The starting design, a 72-residue minibinder, sat with its first strand paired along a strand of its target, a DUF4402 domain-containing protein from Sphingomonadales, and with its two helices resting on the neighbouring surface.

Target sequence: MVPEIRSAAGVAFATLGLLATPTLAHEEQTVHLSAHVPVYCSVQFMPSVGSPENGLVTLGQSFELCNAPRGYRIILQHPAGLADAALISDATRIPLSASGETVLVDSDHASLHVRQLALDLGANPTQIGNLGLRIEVNY

Starting binder sequence: EKFRVELEISADSPATLELLREMIRKALPDVDIEQEIKDGRLYVTIKVDSEEELIEVLRKLRNILMMFVQNQ

Co-folded model of the target and the binder:
Amino acid sequence: MVPEIRSAAGVAFATLGLLATPTLAHEEQTVHLSAHVPVYCSVQFMPSVGSPENGLVTLGQSFELCNAPRGYRIILQHPAGLADAALISDATRIPLSASGETVLVDSDHASLHVRQLALDLGANPTQIGNLGLRIEVNY
Amino acid sequence: EKFRVELEISADSPATLELLREMIRKALPDVDIEQEIKDGRLYVTIKVDSEEELIEVLRKLRNILMMFVQNQ
Repeated sequence: MVPEIRSAAGVAFATLGLLATPTLAHEEQTVHLSAHVPVYCSVQFMPSVGSPENGLVTLGQSFELCNAPRGYRIILQHPAGLADAALISDATRIPLSASGETVLVDSDHASLHVRQLALDLGANPTQIGNLGLRIEVNY
Repeated sequence: EKFRVELEISADSPATLELLREMIRKALPDVDIEQEIKDGRLYVTIKVDSEEELIEVLRKLRNILMMFVQNQ
């Protein structure tokens, strides 16, 4: 009895060896990244005072990002003495302070928010100047 | 060709890691992503099936991280 290797391999190994194509291995490539993120707080607000509709003046959007661990405050700066006026933040009504600085946000944690802002002017004039947002980190 | 992105993030506070996990999830909603916060670090693993998707993922991750640096 001839060895199985000689009878099958003699012709078939040589032929199969020459006809066998290498199968390309699929590779997974890995990207390793690392980063450190410091405490950072910002608010952006570009007010656009529109025409009043039912006593409500649309101001546009604010964007805030603050990762302070004890939170932050966002203060609306506005003219002083606006009686019966209020800031509308999404669905929340916040009466304006007489001082000209009204707390919009008092957060005890880090967050990111986009807010839709409007003013309810009541009987006040529609010319409202000097609107701005300021962010204060809680230490 | 398949790509795997392994990202490790440390931060000055644990609340930052939770915020970043949410921001990454929202920026990459249809991507194969797993995230774990462990031992004060956020570990992110992302798998994509092409170089084009890899570049787009890396660009979005950069944009998120740059939000915390650009005004420092």

Backbone hydrogen bonds joined binder residues K2, R4, E6, E8, S10 and D12 to the target from Q29 to V37, and R4 also formed a salt bridge with target E28. From the binder's first helix, T16 and L20 touched target V37, while L19 and M23 lay against target S111 and L112. From the second, M67 met target F63 and L65, and F68 nestled among target V37, Y40, L65 and N67.

All structures, and all judgements of whether binding rose, fell or held steady, came from computation rather than measurement. Below, residues belong to the binder unless assigned to the target.

The first candidate, V69Y, was predicted to strengthen binding. V69, in the second helix, had made no lasting contact with the target, whereas the tyrosine lay against target P38 and hydrogen-bonded to the backbone of target H36. The gain probably came from its reach and dual chemistry: an aromatic ring suits the face of a proline, and a hydroxyl can pair with exposed backbone. This became the working design.

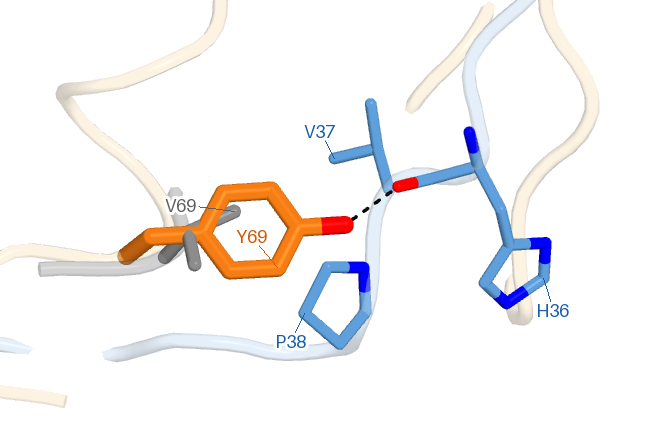
V69Y beside target H36, V37 and P38, with the old side chain in gray, the new one in orange and target residues in blue. Each close-up shows one of several predicted models, with close polar atoms joined by dashes; the text follows the consensus of the predictions, so the two can differ.

L20T+F68Q+Y69T was predicted to weaken binding sharply. L20 had covered target V37, F68 had filled the site beside it, and Y69 had engaged target H36 and P38. The candidate could not be placed reliably, so its contacts were unknown. Stripping so much nonpolar surface from one region was a plausible cause, though no single mutation could be blamed.

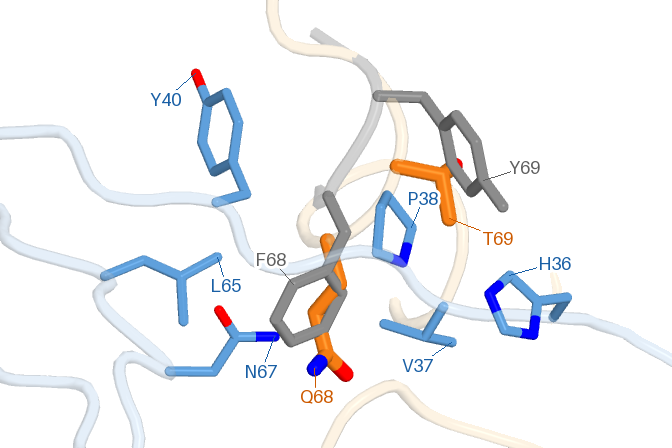
F68Q and Y69T laid onto the earlier design's pose, with target H36, V37, P38, Y40, L65 and N67.

With T16S+I55M, predicted binding strengthened. Serine kept the threonine's hydrogen bond and packing with target N67 but, lacking its methyl group, no longer touched target V37. Position 55, in the second helix, had no persistent target contact in either form, and elsewhere L7 gained contact with target S34. These small shifts did not clearly explain the gain. Both mutations entered the working design.

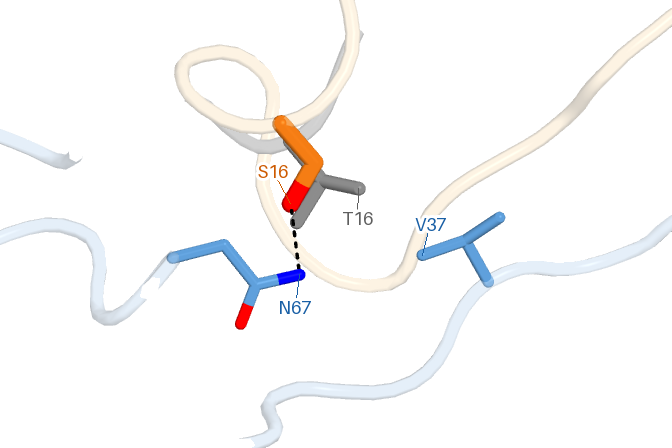
T16S with target V37 and N67.

L19I+L65I+Y69N gave much weaker predicted binding. I19 retained the leucine's contacts with target A110 and S111 and added target N67, while I65 still rested on target A35. The short N69, however, only grazed target H36 and P38. Losing the tyrosine's interactions probably contributed, although the β-branched isoleucines may also have suited their helices less well than leucine.

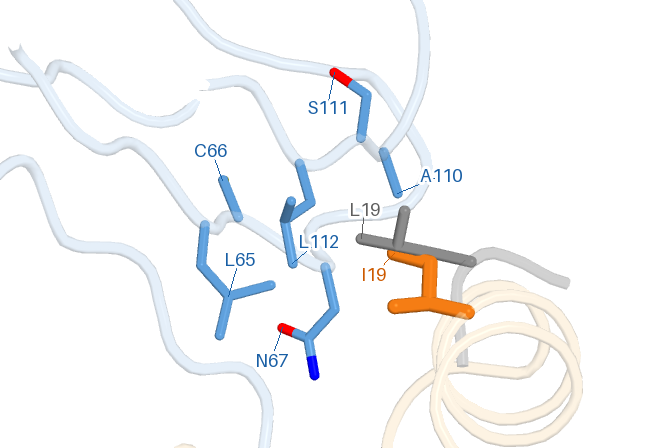
L19I among target L65, C66, N67, A110, S111 and L112.

S13W+F68W was also expected to weaken binding greatly. In the loop before the first helix, S13 had touched target P69, and W13 spread further onto target V39, N67 and A68. W68 kept the phenylalanine's partners and added target P38. Meanwhile I9 gained contact with target A35, but L20 lost target V37. The bulky rings may have disturbed the fit, since broader contact need not mean closer complementarity.

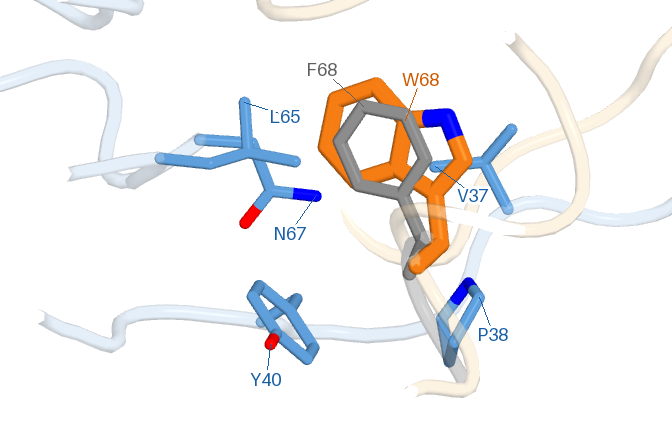
F68W with target V37, P38, Y40, L65 and N67.

For I9L+A11Q+M67E+F68W, the prediction was a large loss of binding. I9 and A11 had lain at the fringe of target V37, while M67 and F68 had covered largely hydrophobic surface. No dependable arrangement of the new complex emerged. A charged glutamate would be a poor partner for target F63 and L65, but its effect could not be separated from the others.

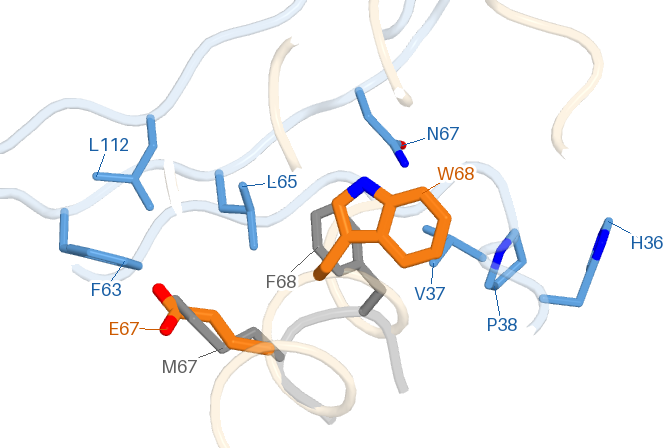
F68W and M67E laid onto the earlier design's pose, with target H36, V37, P38, F63, L65, N67 and L112.

L20V+R25E+I33F left predicted binding about the same. The smaller valine still reached target V37, and neither position 25, in the first helix, nor position 33, in the second strand, engaged the target before or after. S16 picked up target V37 as L7 let go of target S34. The mutations were not kept.

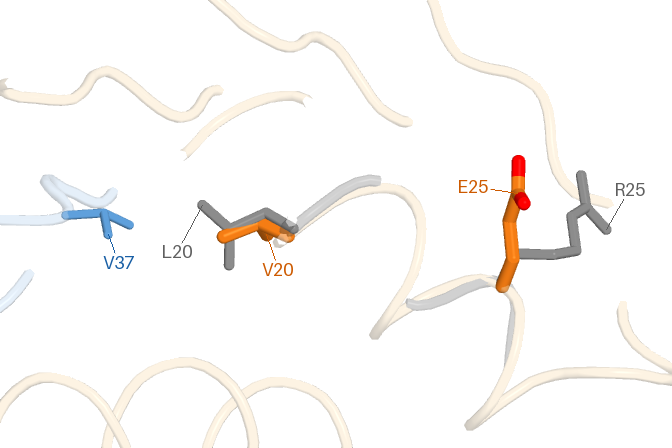
L20V and R25E with target V37, the old binder laid onto the new pose.

E8I alone made little difference to computed binding. Glutamate and isoleucine formed the same backbone hydrogen bonds with target L33 and A35. Because this strand position worked through its main chain, it could apparently accept very different side chains. The working design retained E8.

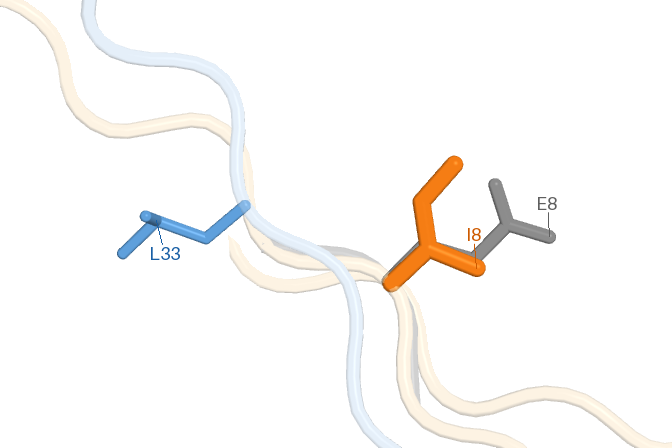
E8I beside target L33.

R4A+L19I was predicted to weaken binding severely. Alanine preserved the strand pairing and the contact with target T30 but gave up the arginine's packing and salt bridge with target E28. K2 also lost target E28, and L7 lost target S34. I19 again added target N67. The missing charge pair may have mattered, but L19I had appeared in another much poorer candidate and was also suspect.

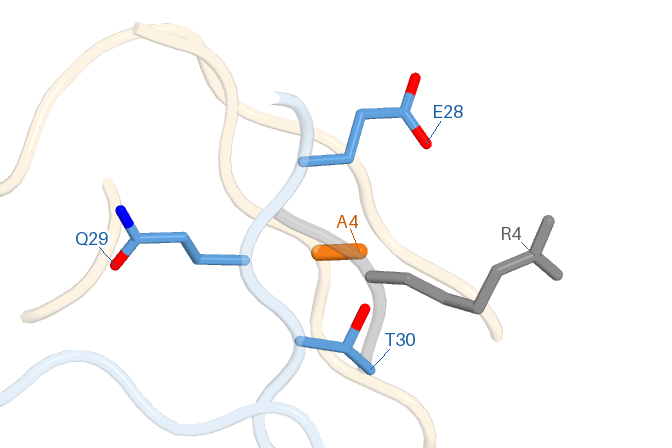
R4A with target E28, Q29 and T30.

Predicted binding fell steeply with I9E+A15G. I9 had only brushed target A35 and V37, as A15 had target P69 and A110, and the candidate had no trustworthy placement. Such light contacts did not explain the loss. A charge among nonpolar neighbours, or a flexible glycine in the first helix, might have destabilized the binder itself.

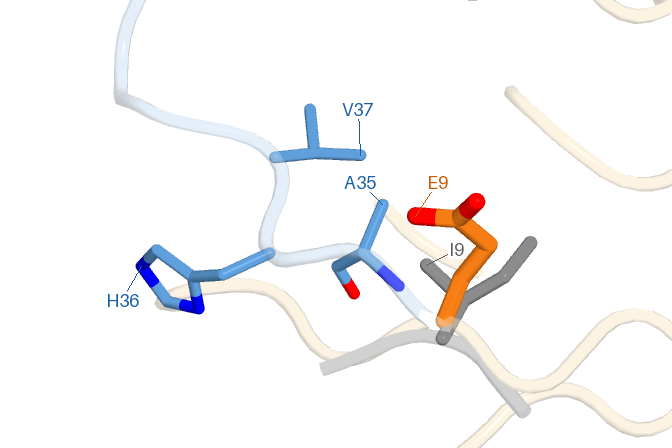
I9E near target A35, H36 and V37.

E1L+V5I+L20Y+M67A was computed to weaken binding substantially. L1 settled against target Q29, position 5 remained marginal, and Y20 still met target V37. Alanine, however, gave up the methionine's packing on target F63 and L65 and merely skimmed target Y40. K2 and L7 also lost target E28 and S34, respectively. Uncovering the hydrophobic patch was a likely contributor, though M67A was not tested alone.

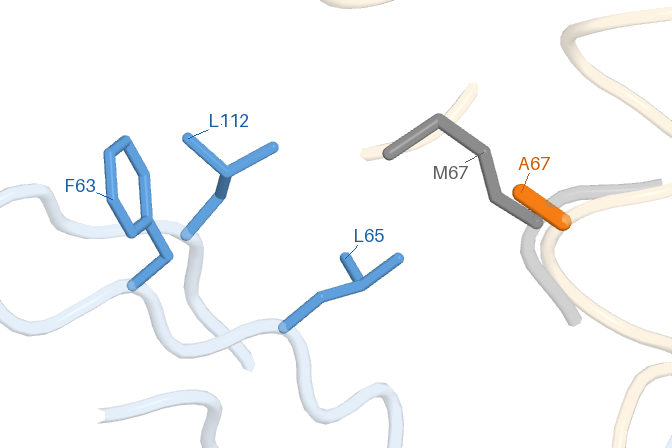
M67A with target F63, L65 and L112.

R4E+D12F+L58Y+F68I likewise led to far weaker predicted binding. R4 had paired with target E28, D12 had hydrogen-bonded to target H36, L58 had lain near target L33, and F68 had filled its broad site. The new complex was too uncertain to interpret. Repulsion between E4 and target E28, a lost hydrogen bond, crowding at position 58 and removal of the F68 ring were all possible causes.

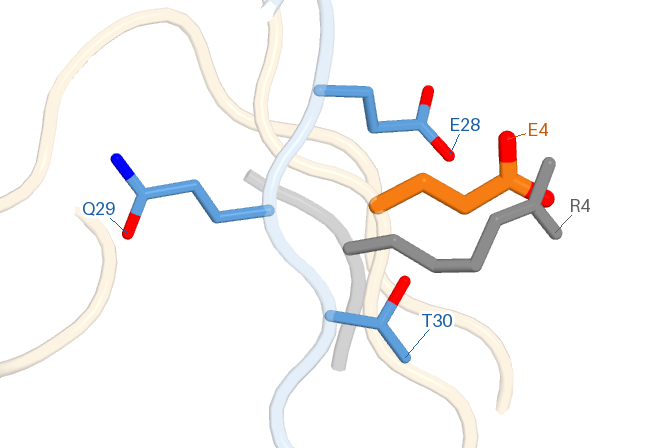
R4E laid onto the earlier design's pose, with target E28, Q29 and T30.

Q70Y was predicted to weaken binding. In the loop after the second helix, glutamine and tyrosine alike made only glancing contact with target Y40, so the contacts offered no explanation. The working design remained the starting sequence with T16S+I55M+V69Y.

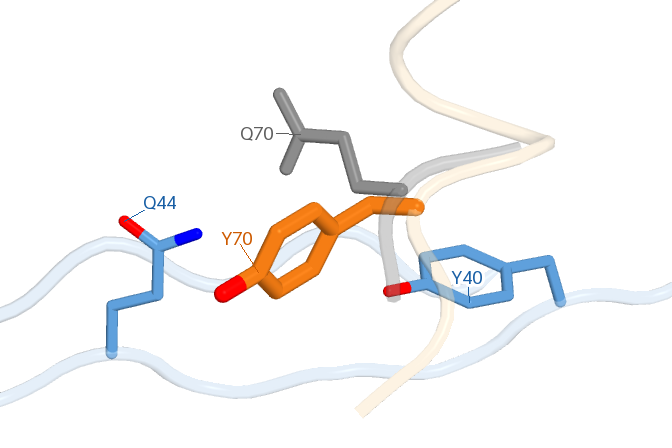
Q70Y near target Y40 and Q44.

L7M+L20V+E34R strengthened predicted binding. In the first strand, flexible M7 stayed against the nonpolar target L33 but dropped the leucine's contact with target S34. V20 kept target V37, and position 34, in the second strand, had no regular target partner before or after. With no new contact, the source of the gain was unclear. All three mutations were carried forward.

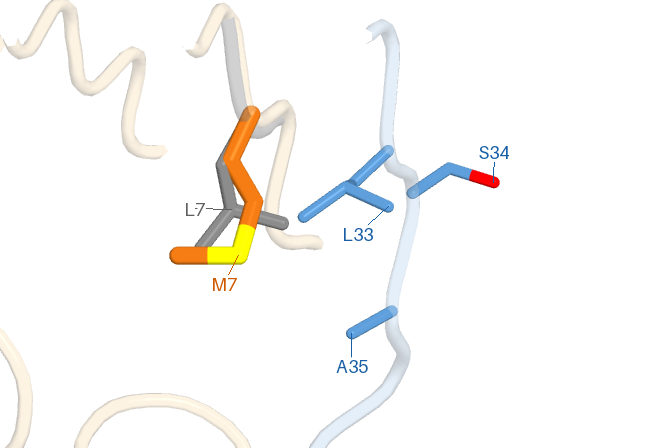
L7M with target L33, S34 and A35.

A large drop in predicted binding followed F3N+E6W+L65M+Q70F. N3 lost the phenylalanine's packing on target Q29, and W6 kept its strand pairing and contact with target H32 but left target T30. M65 still met target A35, whereas F70 lost a backbone hydrogen bond to target Y40. Elsewhere N71 gained a hydrogen bond to target Q44, but E1 lost its bond to target Q29, and L19 and F68 slipped from target A110 and P38. The loosening appeared widespread, and the candidate was set aside.

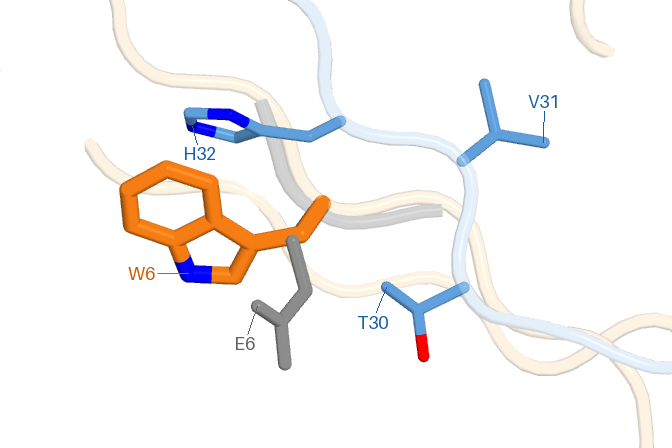
E6W with target T30, V31 and H32, the old binder laid onto the new pose.

E8I+P14R+I46V+L54Q was predicted to strengthen binding. In the second helix, L54 had leaned on target V31, whereas Q54 hydrogen-bonded to both the backbone and side chain of target Q29, and L58 took up the packing on target V31. I8 preserved the strand pairing, while positions 14 (first helix) and 46 (third strand) remained without settled target contacts. S10 gained a backbone hydrogen bond to target H36, and A15 met target P69.

The glutamine amide, both a donor and an acceptor, offered a plausible explanation, but was never tested alone. The gain came even though E1 lost its hydrogen bond to target Q29 and R4 lost its packing and salt bridge with target E28, so that bridge was evidently dispensable here. All four mutations were kept.

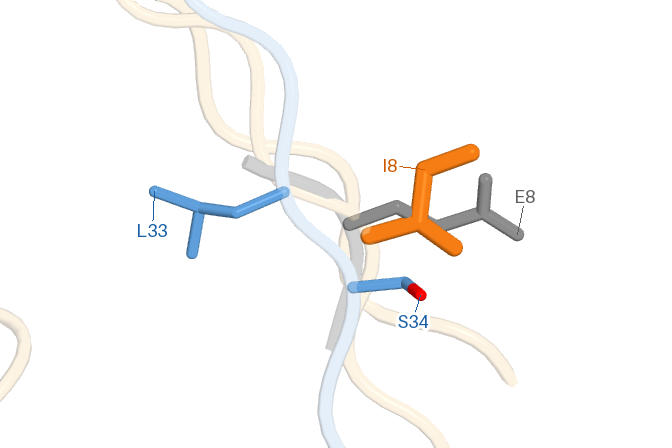
E8I with target L33 and S34.

This last working design was the best overall, with a confidently modelled interface and far stronger predicted binding than the start. It carried L7M+E8I+P14R+T16S+L20V+E34R+I46V+L54Q+I55M+V69Y.

Final binder sequence: EKFRVEMIISADSRASLELVREMIRKALPDVDIRQEIKDGRLYVTVKVDSEEEQMEVLRKLRNILMMFYQNQ

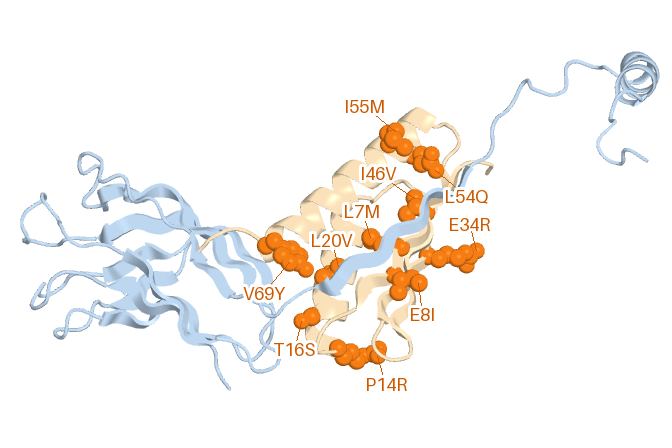
The whole final complex, with the target in pale blue, the binder in pale orange and side chains that differ from the start as orange spheres.

The predictions favored a binder that paired its backbone, from position 2 to 10, with target Q29 through V37 and covered the adjacent nonpolar surface. That meant hydrophobic side chains at 7 and 58 for target L33, leucine or valine at 20 for target V37, leucine at 65 for target A35, and methionine at 67 for target L65. They also favored phenylalanine at 68 and, on the most direct evidence, tyrosine at 69 against target H36 and P38. Polar residues suited sites with hydrogen-bonding partners, as with S16 at target N67 and Q54 at target Q29, while position 8 accepted either glutamate or isoleucine.

The predictions disfavored tyrosine at 70 and, on evidence from combined mutations only, replacing R4, M67 or F68, shortening Y69, placing a charge at 9, or putting isoleucine at 19.